Variants of a minibinder against a restriction-modification specificity protein

The target was a type I restriction modification DNA specificity domain-containing protein from Candidatus Mycoplasma haematobovis, possibly a single domain of it.

Target sequence: MGFAFQKNKYRDKGLPILRVTDIHNNKINSEKLVYFDPSDYPNNIEFALINIGDIFVSWIGTIGKVGWNQTNSSIYLKHGLFALIPNEELLNKRYLFHWLINNQEKINSTLVGVGAIPYLDINKFKKLIISLPSLSEQNSKDIR

Starting design: EDYDEDDEDFDYDFLEKLMDKLKAAFKDEKIVFFVKFPGSKYMALGIAVGGEIRMLVIELNPNLTLEDAIKQVEDFIKE

Co-folded model of the target and the binder:
Amino acid sequence: MGFAFQKNKYRDKGLPILRVTDIHNNKINSEKLVYFDPSDYPNNIEFALINIGDIFVSWIGTIGKVGWNQTNSSIYLKHGLFALIPNEELLNKRYLFHWLINNQEKINSTLVGVGAIPYLDINKFKKLIISLPSLSEQNSKDIR
Amino acid sequence: EDYDEDDEDFDYDFLEKLMDKLKAAFKDEKIVFFVKFPGSKYMALGIAVGGEIRMLVIELNPNLTLEDAIKQVEDFIKE
């Protein structure tokens, strides 16, 4: 898997990059964002794209930081973050976000280790189980 | 330099379409979420099983097909 943003290609303008250090209080801190020029990455950039409201988690550096894109624009994930993209026919985004925050110790235990991915224990990650109540119940809990 | 980039057969546009096609193949009933790991050889699926979401990890390679991914989901559900 070849895509990673390179520090020597960061810009002051262009398309925004989300780094682990930009995650504060489960949100994006936009004060010191860095950017890239799309011409520097002609292939495969869109896999890193997340939309407004999307949920992300760090798995390299400070591991297990959970956040959501509360901004008004899409943003591109740096290597070391992953996104969870719910099928909203089955899973409310805010329910998932709150579950992740409320179960952070369980999540952190799946993200620390050595394995096929340098900072993710894939065998523990495979064993992660998330509660899935009915969509009606999920929507009721989202209010909180 | 001169040949590694031409040997990059991994099609991220295929991955985005794969997610849509997997949802359709299981009639929006089993696949609860996708996990994108930019820069990794993995993706993961949250699969609905008995009131829970279980994690299926798929290793990405240039030869991965929709049929291969469907088979992995089917085998996972049968467990």

The 79-residue starting design paired its first strand with the target's backbone at Ala83, Ile85 and Asn87, and its third strand with target Ile130. Side chains from its sheet covered a hydrophobic target surface that included Phe82, Leu84, Leu91 and Phe125, while its first helix rested on target Phe47. All structures and binding outcomes described here were predicted, and none was measured. Each variant was made from the current lead, initially the starting design, and compared with it. Edits always refer to binder residues.

1. Val35Leu/Lys36Tyr altered the first strand, where Val35 touched target Phe82 and Leu84, and Lys36 hydrogen-bonded to the backbone of target Phe47, Leu49 and Ala83. Computed binding went down. Leu35 reached target Trp59 and Phe125, but Tyr36 only lay against target Phe82, and the binder shifted, taking its helix off target Phe47. Losing the lysine's hydrogen bonds may have loosened that side of the interface.

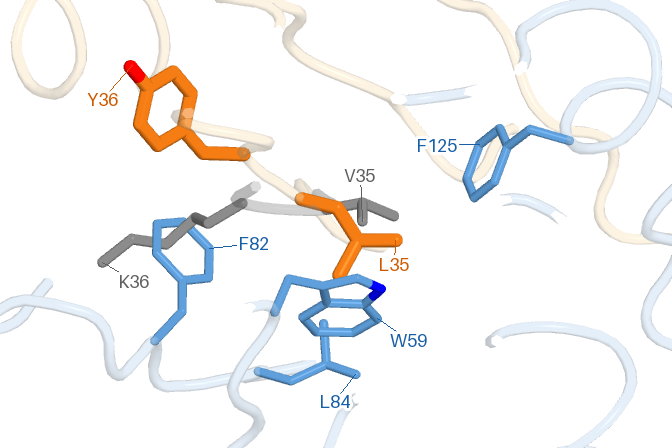
Lys36Tyr/Val35Leu near target Trp59, Phe82, Leu84 and Phe125, with the old binder laid onto the new pose, old side chains gray, new ones orange and target residues blue. Dashes in these pictures mark polar contacts in a single prediction; the text follows the consensus of the predictions, so the two can differ.

2. Leu15Phe/Gly39Ser changed a helix residue resting on target Phe47 and a loop glycine that grazed target Met1, Phe3 and His79. The pair was computed to be unfavorable. Phe15 still met target Phe47, but Ser39 found no steady partner, and binder Pro38 lost target Ala48 and Leu77. The loop may have needed glycine's conformational freedom.

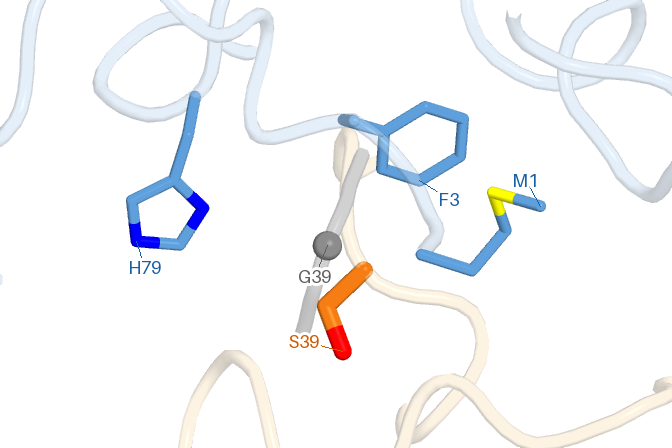
Gly39Ser with target Met1, Phe3 and His79.

3. Pro38Gln/Tyr42Val replaced a loop proline seated against target Ala48 and Leu77 and a second-strand tyrosine lying on target Ile122. Computed binding went down sharply. Gln38 contacted target Met1 and His79 instead, Val42 scarcely reached target Ile122, and the pose moved. Giving up two nonpolar contacts and proline's rigidity was a plausible cause.

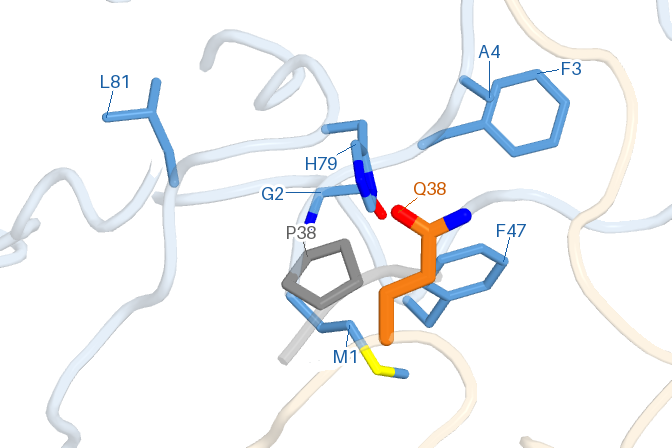
Pro38Gln with target residues including Met1, Phe47 and His79.

4. Phe10Ile/Lys36Arg exchanged a loop residue that brushed target Met1 and Asn44, along with the lysine bonded to the target's backbone. The variant was computed to be unfavorable. Arg36 reproduced the lysine's contacts and Ile10 remained peripheral, so the contacts did not explain the decline.

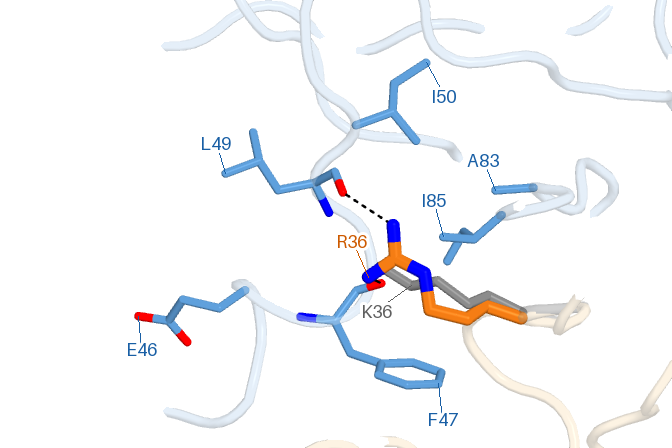
Lys36Arg with target residues including Phe47, Leu49, Ala83 and Ile85.

5. Asp28Gln/Phe34Tyr/Arg54Val involved two residues at the fringe of the interface and Phe34, whose backbone paired with target Ile85. Computed binding went down by a large margin. Tyr34 kept that pairing and added side-chain contact, while Gln28 and Val54 stayed marginal. Binder Lys36 lost its bond to target Phe47, but this hardly accounted for so large a fall.

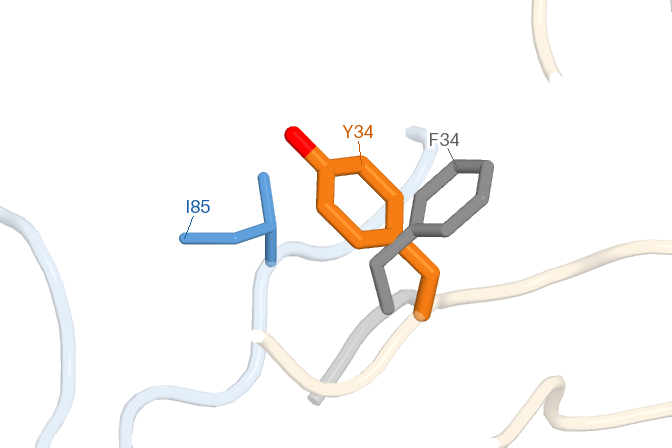
Phe34Tyr with target Ile85.

6. Gly39Ile/Glu52Tyr changed the lightly touching loop glycine and a third-strand glutamate lying against target Ile129. This combination was computed to be strongly unfavorable. Ile39 reached target Ile117 and Tyr52 added target Ser131, but the binder shifted, and its Leu15 and Lys36 lost interactions with target Phe47. A branched side chain may have distorted the loop.

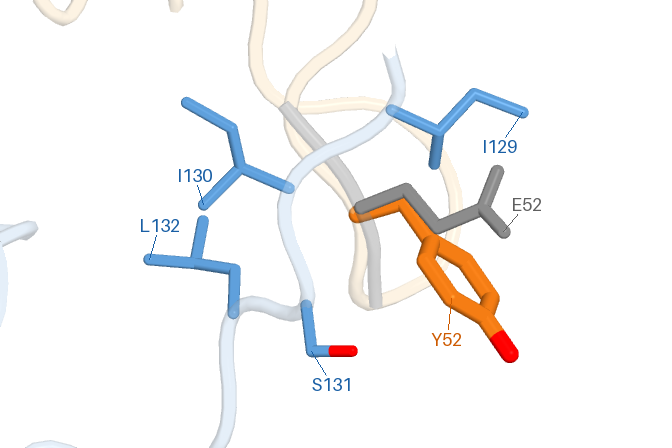
Glu52Tyr with target Ile129, Ile130, Ser131 and Leu132.

7. Glu5Phe/Asp7Glu/Phe33Leu altered two N-terminal residues with no steady contacts and a first-strand phenylalanine touching target Leu84, Leu91 and Ile130. Computed binding went up, and this variant became the current lead. Leu33 fitted against target Leu84, Ile85, Pro86 and Leu91, binder Val35 gained target Phe125, and Glu7 met target Met1. Phe5 had no steady partner. The smaller leucine may have let the strand settle, although no edit was isolated.

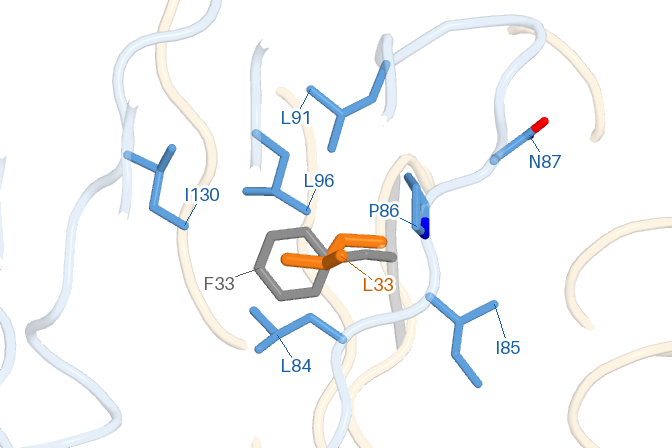
Phe33Leu with target residues including Leu84, Ile85, Pro86 and Leu91.

8. Leu33Phe/Met55Trp reversed the edit beside target Leu84 and Leu91 and enlarged a third-strand methionine that touched target Phe125, Lys126, Leu128 and Ile130. Computed binding went down steeply. Trp55 hydrogen-bonded to the backbone of target Leu128, but the pose shifted and binder Phe34 no longer paired with target Ile85. Two bulky rings probably pushed the strands apart.

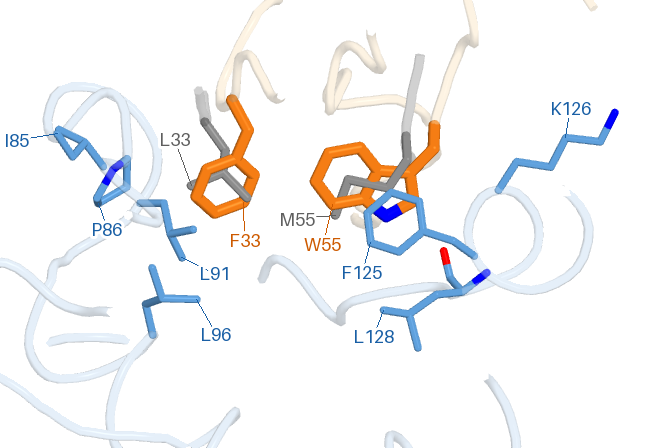
Leu33Phe/Met55Trp with target residues including Pro86, Leu91, Phe125 and Leu128.

9. Glu7Met/Ile31Met/Ile53Leu changed the contact with target Met1, a loop residue whose backbone bonded to target Asn87, and a third-strand isoleucine nestled among target Leu91, Ile130 and Leu132. The set was computed to be highly unfavorable. Met7 kept its partner, Met31 lost the hydrogen bond, and Leu53 retained only target Ile130. That hydrophobic cluster may have depended on isoleucine's branching.

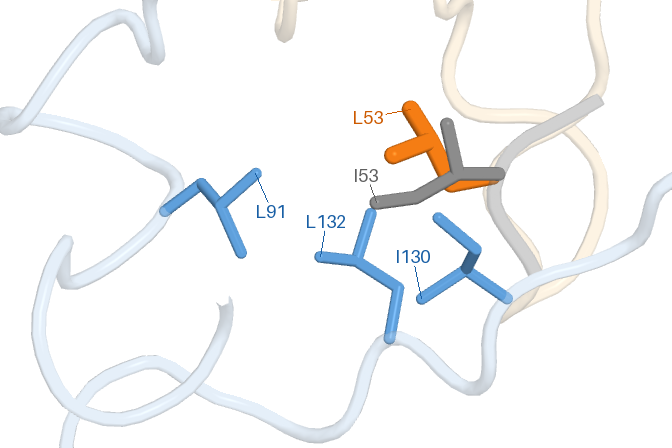
Ile53Leu with target Leu91, Ile130 and Leu132.

10. Glu7Gln/Asp9Lys/Ile31Leu revisited the residues touching target Met1 and Asn87 and reversed the charge of a loop residue with no steady partner. Computed binding was essentially unchanged, and the current lead was kept. Gln7 contacted target Phe3 and Asn44, Lys9 stayed free, and Leu31 lost the bond to target Asn87. That bond therefore seemed dispensable, pointing further toward position 53 in variant 9.

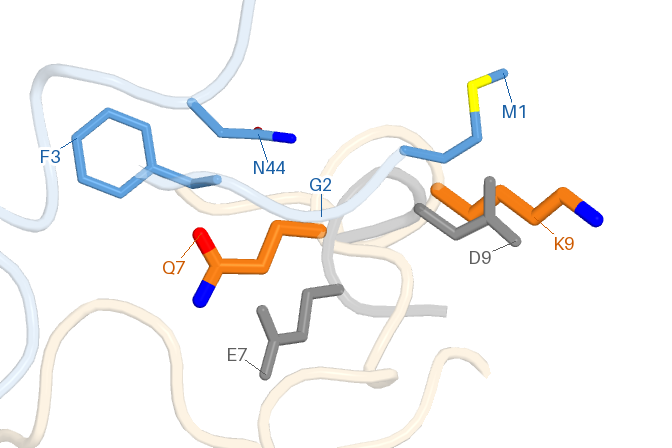
Glu7Gln/Asp9Lys with target Met1, Gly2, Phe3 and Asn44.

11. Lys36Phe/Gly39Asn replaced the lysine bonded to target Phe47, Leu49 and Ala83 and the glycine, which in the current lead paired with target Gly2. Computed binding went down. Phe36 made only glancing contacts, Asn39 made no steady ones, and binder Pro38 lost target Ala48. A phenyl ring could not donate the lysine's side-chain hydrogen bonds, which probably contributed.

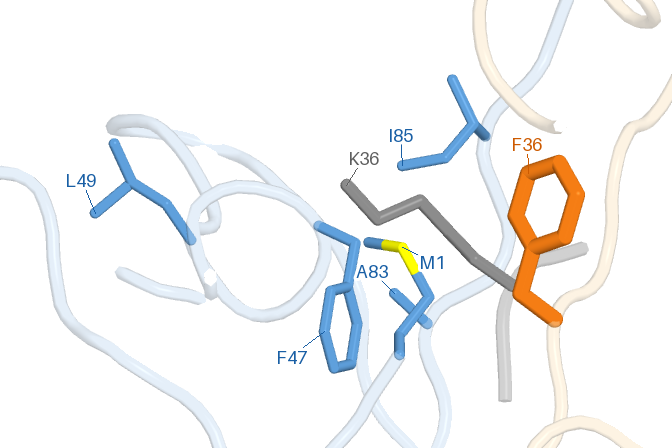
Lys36Phe with target residues including Phe47, Leu49 and Ala83.

12. Tyr42Phe/Ile53Lys/Val57Met altered two sheet residues resting on target Ile122 and the isoleucine among target Leu91, Ile130 and Leu132. The result was computed to be very unfavorable. Phe42 and Met57 left target Ile122 for Ile117, while Lys53 held only target Leu132 and lost the strand pairing with Ile130. A charged side chain was probably ill suited to this hydrophobic cluster.

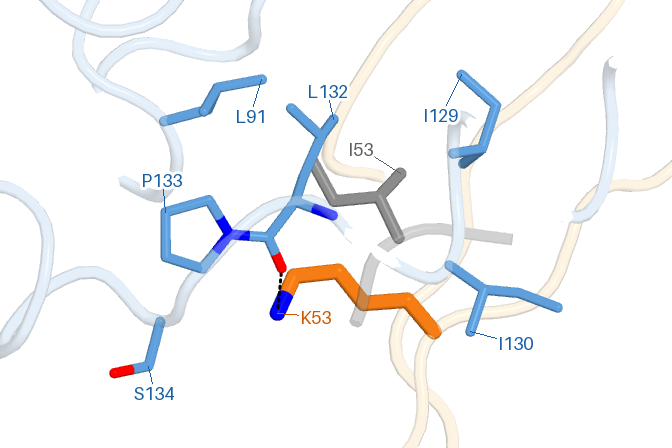
Ile53Lys with target residues including Leu91, Ile130 and Leu132.

13. Leu15Val/Val35Ile/Phe37Met changed the helix contact with target Phe47 and two residues that shared target Phe82 and Phe125. The variant was computed to be roughly neutral and was not carried forward. Val15 kept target Phe47, Ile35 touched only target Leu84, and Met37 retained both phenylalanines but lost target Leu120. New bonds from binder Phe10 and Tyr12 to target Asn44 may have offset the thinner packing.

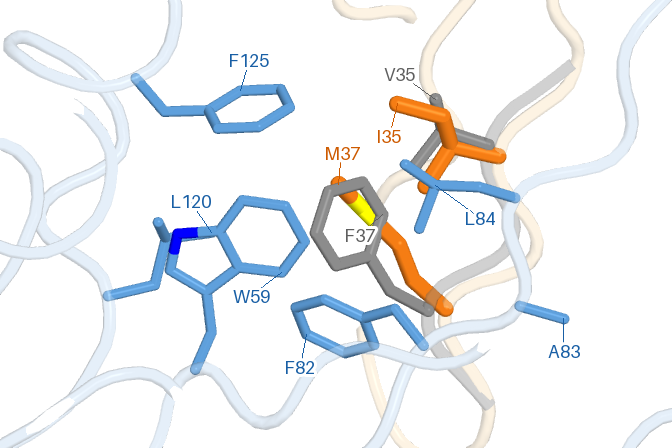
Phe37Met/Val35Ile with target residues including Phe82, Leu84, Leu120 and Phe125.

14. Leu15Ala/Glu16Leu edited adjacent helix residues, the first lying on target Phe47 and the second grazing target Glu46 and Phe47. The pair was computed to be favorable, and the variant became the current lead. Ala15 kept its contact, Leu16 settled against both target residues, and binder Asp2 gained hydrogen bonds to target Lys7 and Tyr10. Replacing an acid near target Glu46 with a nonpolar side chain plausibly helped, with alanine perhaps making room.

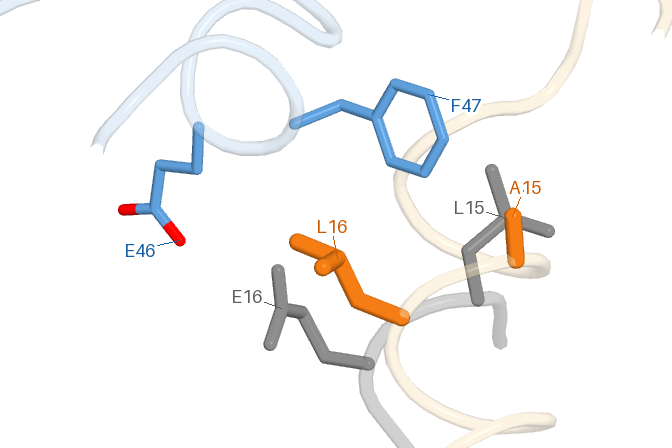
Glu16Leu/Leu15Ala with target Glu46 and Phe47.

15. Phe37Glu/Val57Ala replaced the loop phenylalanine touching target Phe82, Leu120 and Phe125 and shortened the valine on target Ile122 and Lys126. Computed binding went down. Ala57 kept both partners, whereas Glu37 lay against target Trp59 and Phe82, and binder Asp4 lost its salt bridge to target Lys78. Placing a carboxylate among aromatic rings was the likely cost, since nonpolar methionine had been tolerated there.

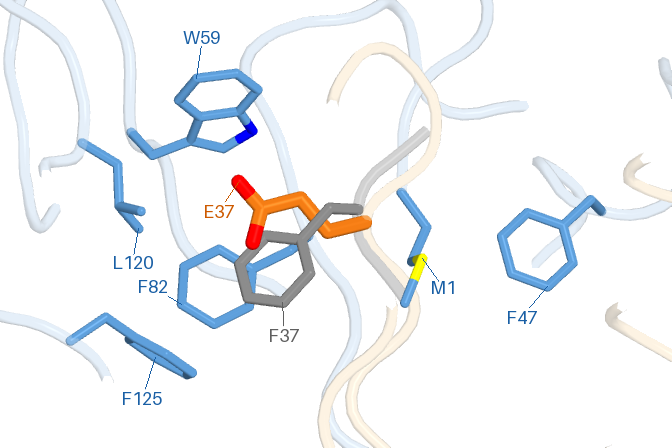
Phe37Glu with target residues including Trp59, Phe82, Leu120 and Phe125.

16. Leu33Phe/Ile53Val/Arg54Phe changed both residues bearing on target Leu91 and an arginine that skimmed target Leu128 and Ile129. Computed binding went down heavily. Phe33 still touched target Leu91 and Phe54 gained target Ile129, but Val53 no longer reached Leu91. Every replacement of binder Ile53 had lost that contact, suggesting a shared cause, though the restored Phe33 may also have contributed.

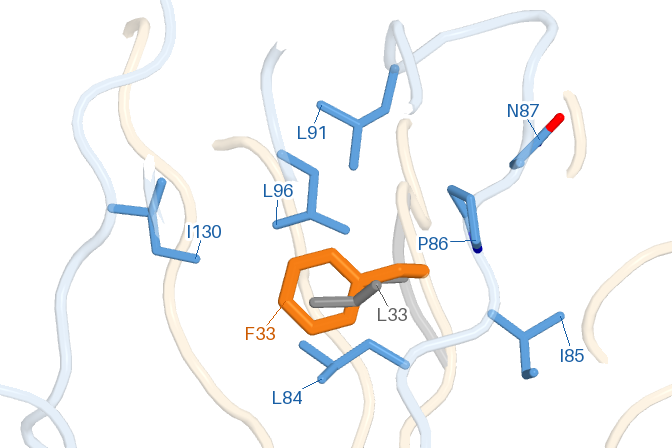
Leu33Phe with target residues including Leu84, Pro86, Leu91 and Ile130.

17. Phe5Glu/Ala15Gln altered the N-terminal phenylalanine, which in the current lead lay against target Trp59, Ile60 and His79, and the alanine on target Phe47. These edits were computed to be unfavorable. Gln15 kept its contact, but Glu5 had no steady partner, and binder Asp2 lost its bonds to target Lys7 and Tyr10. The ring had apparently come to anchor the binder's tail.

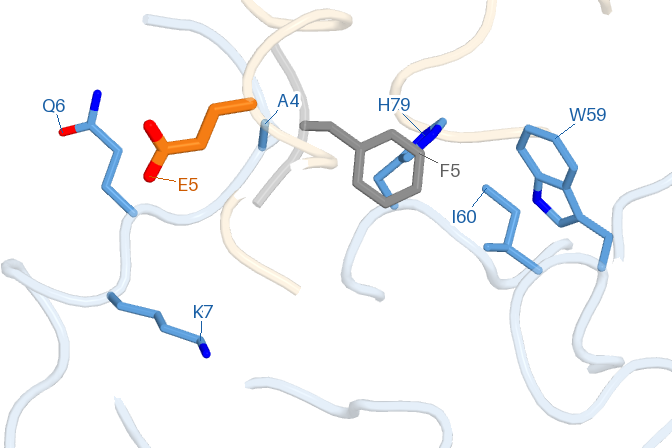
Phe5Glu with target residues including Trp59, Ile60 and His79.

18. Glu1Leu/Phe5Gln/Lys36Met changed the terminal residue touching target Gly61, the ring on target Trp59, Ile60 and His79, and the lysine bonded to target Phe47 and Leu49. Computed binding went down. Leu1 and Gln5 made no steady contacts, binder Asp2 again let go, and Met36 kept only its backbone pairing with target Ala83. Methionine resembled lysine in shape but lacked its amino group, so both the tail and the strand probably suffered.

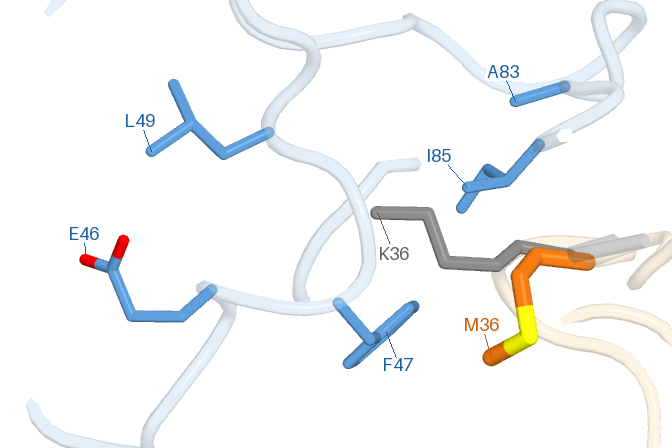
Lys36Met with target residues including Phe47, Leu49 and Ala83.

The best design overall was variant 14, which carried Glu5Phe/Asp7Glu/Leu15Ala/Glu16Leu/Phe33Leu. Its computed binding was above that of the starting design, and its interface was predicted with confidence.

Final design: EDYDFDEEDFDYDFALKLMDKLKAAFKDEKIVLFVKFPGSKYMALGIAVGGEIRMLVIELNPNLTLEDAIKQVEDFIKE

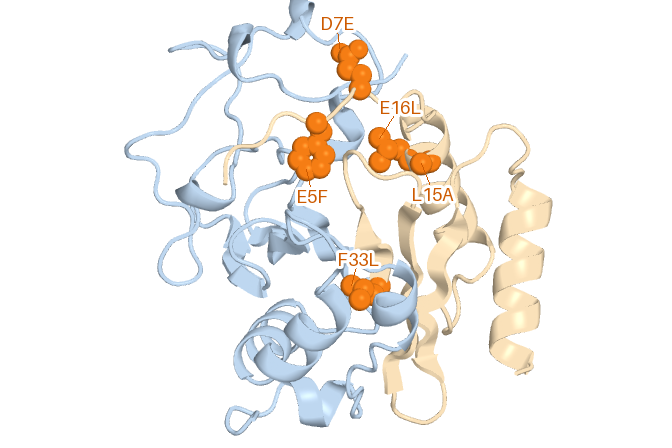
The final complex, with the target pale blue, the binder pale orange and side chains that differ from the start shown as orange spheres.

For this target, the predictions favored strand pairing along target Ala83 to Asn87 and at Ile130, supported by closely fitted nonpolar side chains. On the binder, that meant leucine at 33 and isoleucine at 53 around target Leu91, methionine at 55, and phenylalanine or possibly methionine at 37 against target Phe82 and Phe125. Lys36, Pro38 and Gly39 appeared best retained, as did Tyr42 and Val57 over target Ile122. A small residue at 15 beside leucine at 16 suited target Phe47, and phenylalanine at 5 suited the patch at target Trp59.

The predictions disfavored large rings at binder positions 33, 36 and 55, charge at 37 or 53, polar replacements for Phe5, and even conservative exchanges of Lys36 or Ile53. Because every variant combined edits, these preferences remained inferences.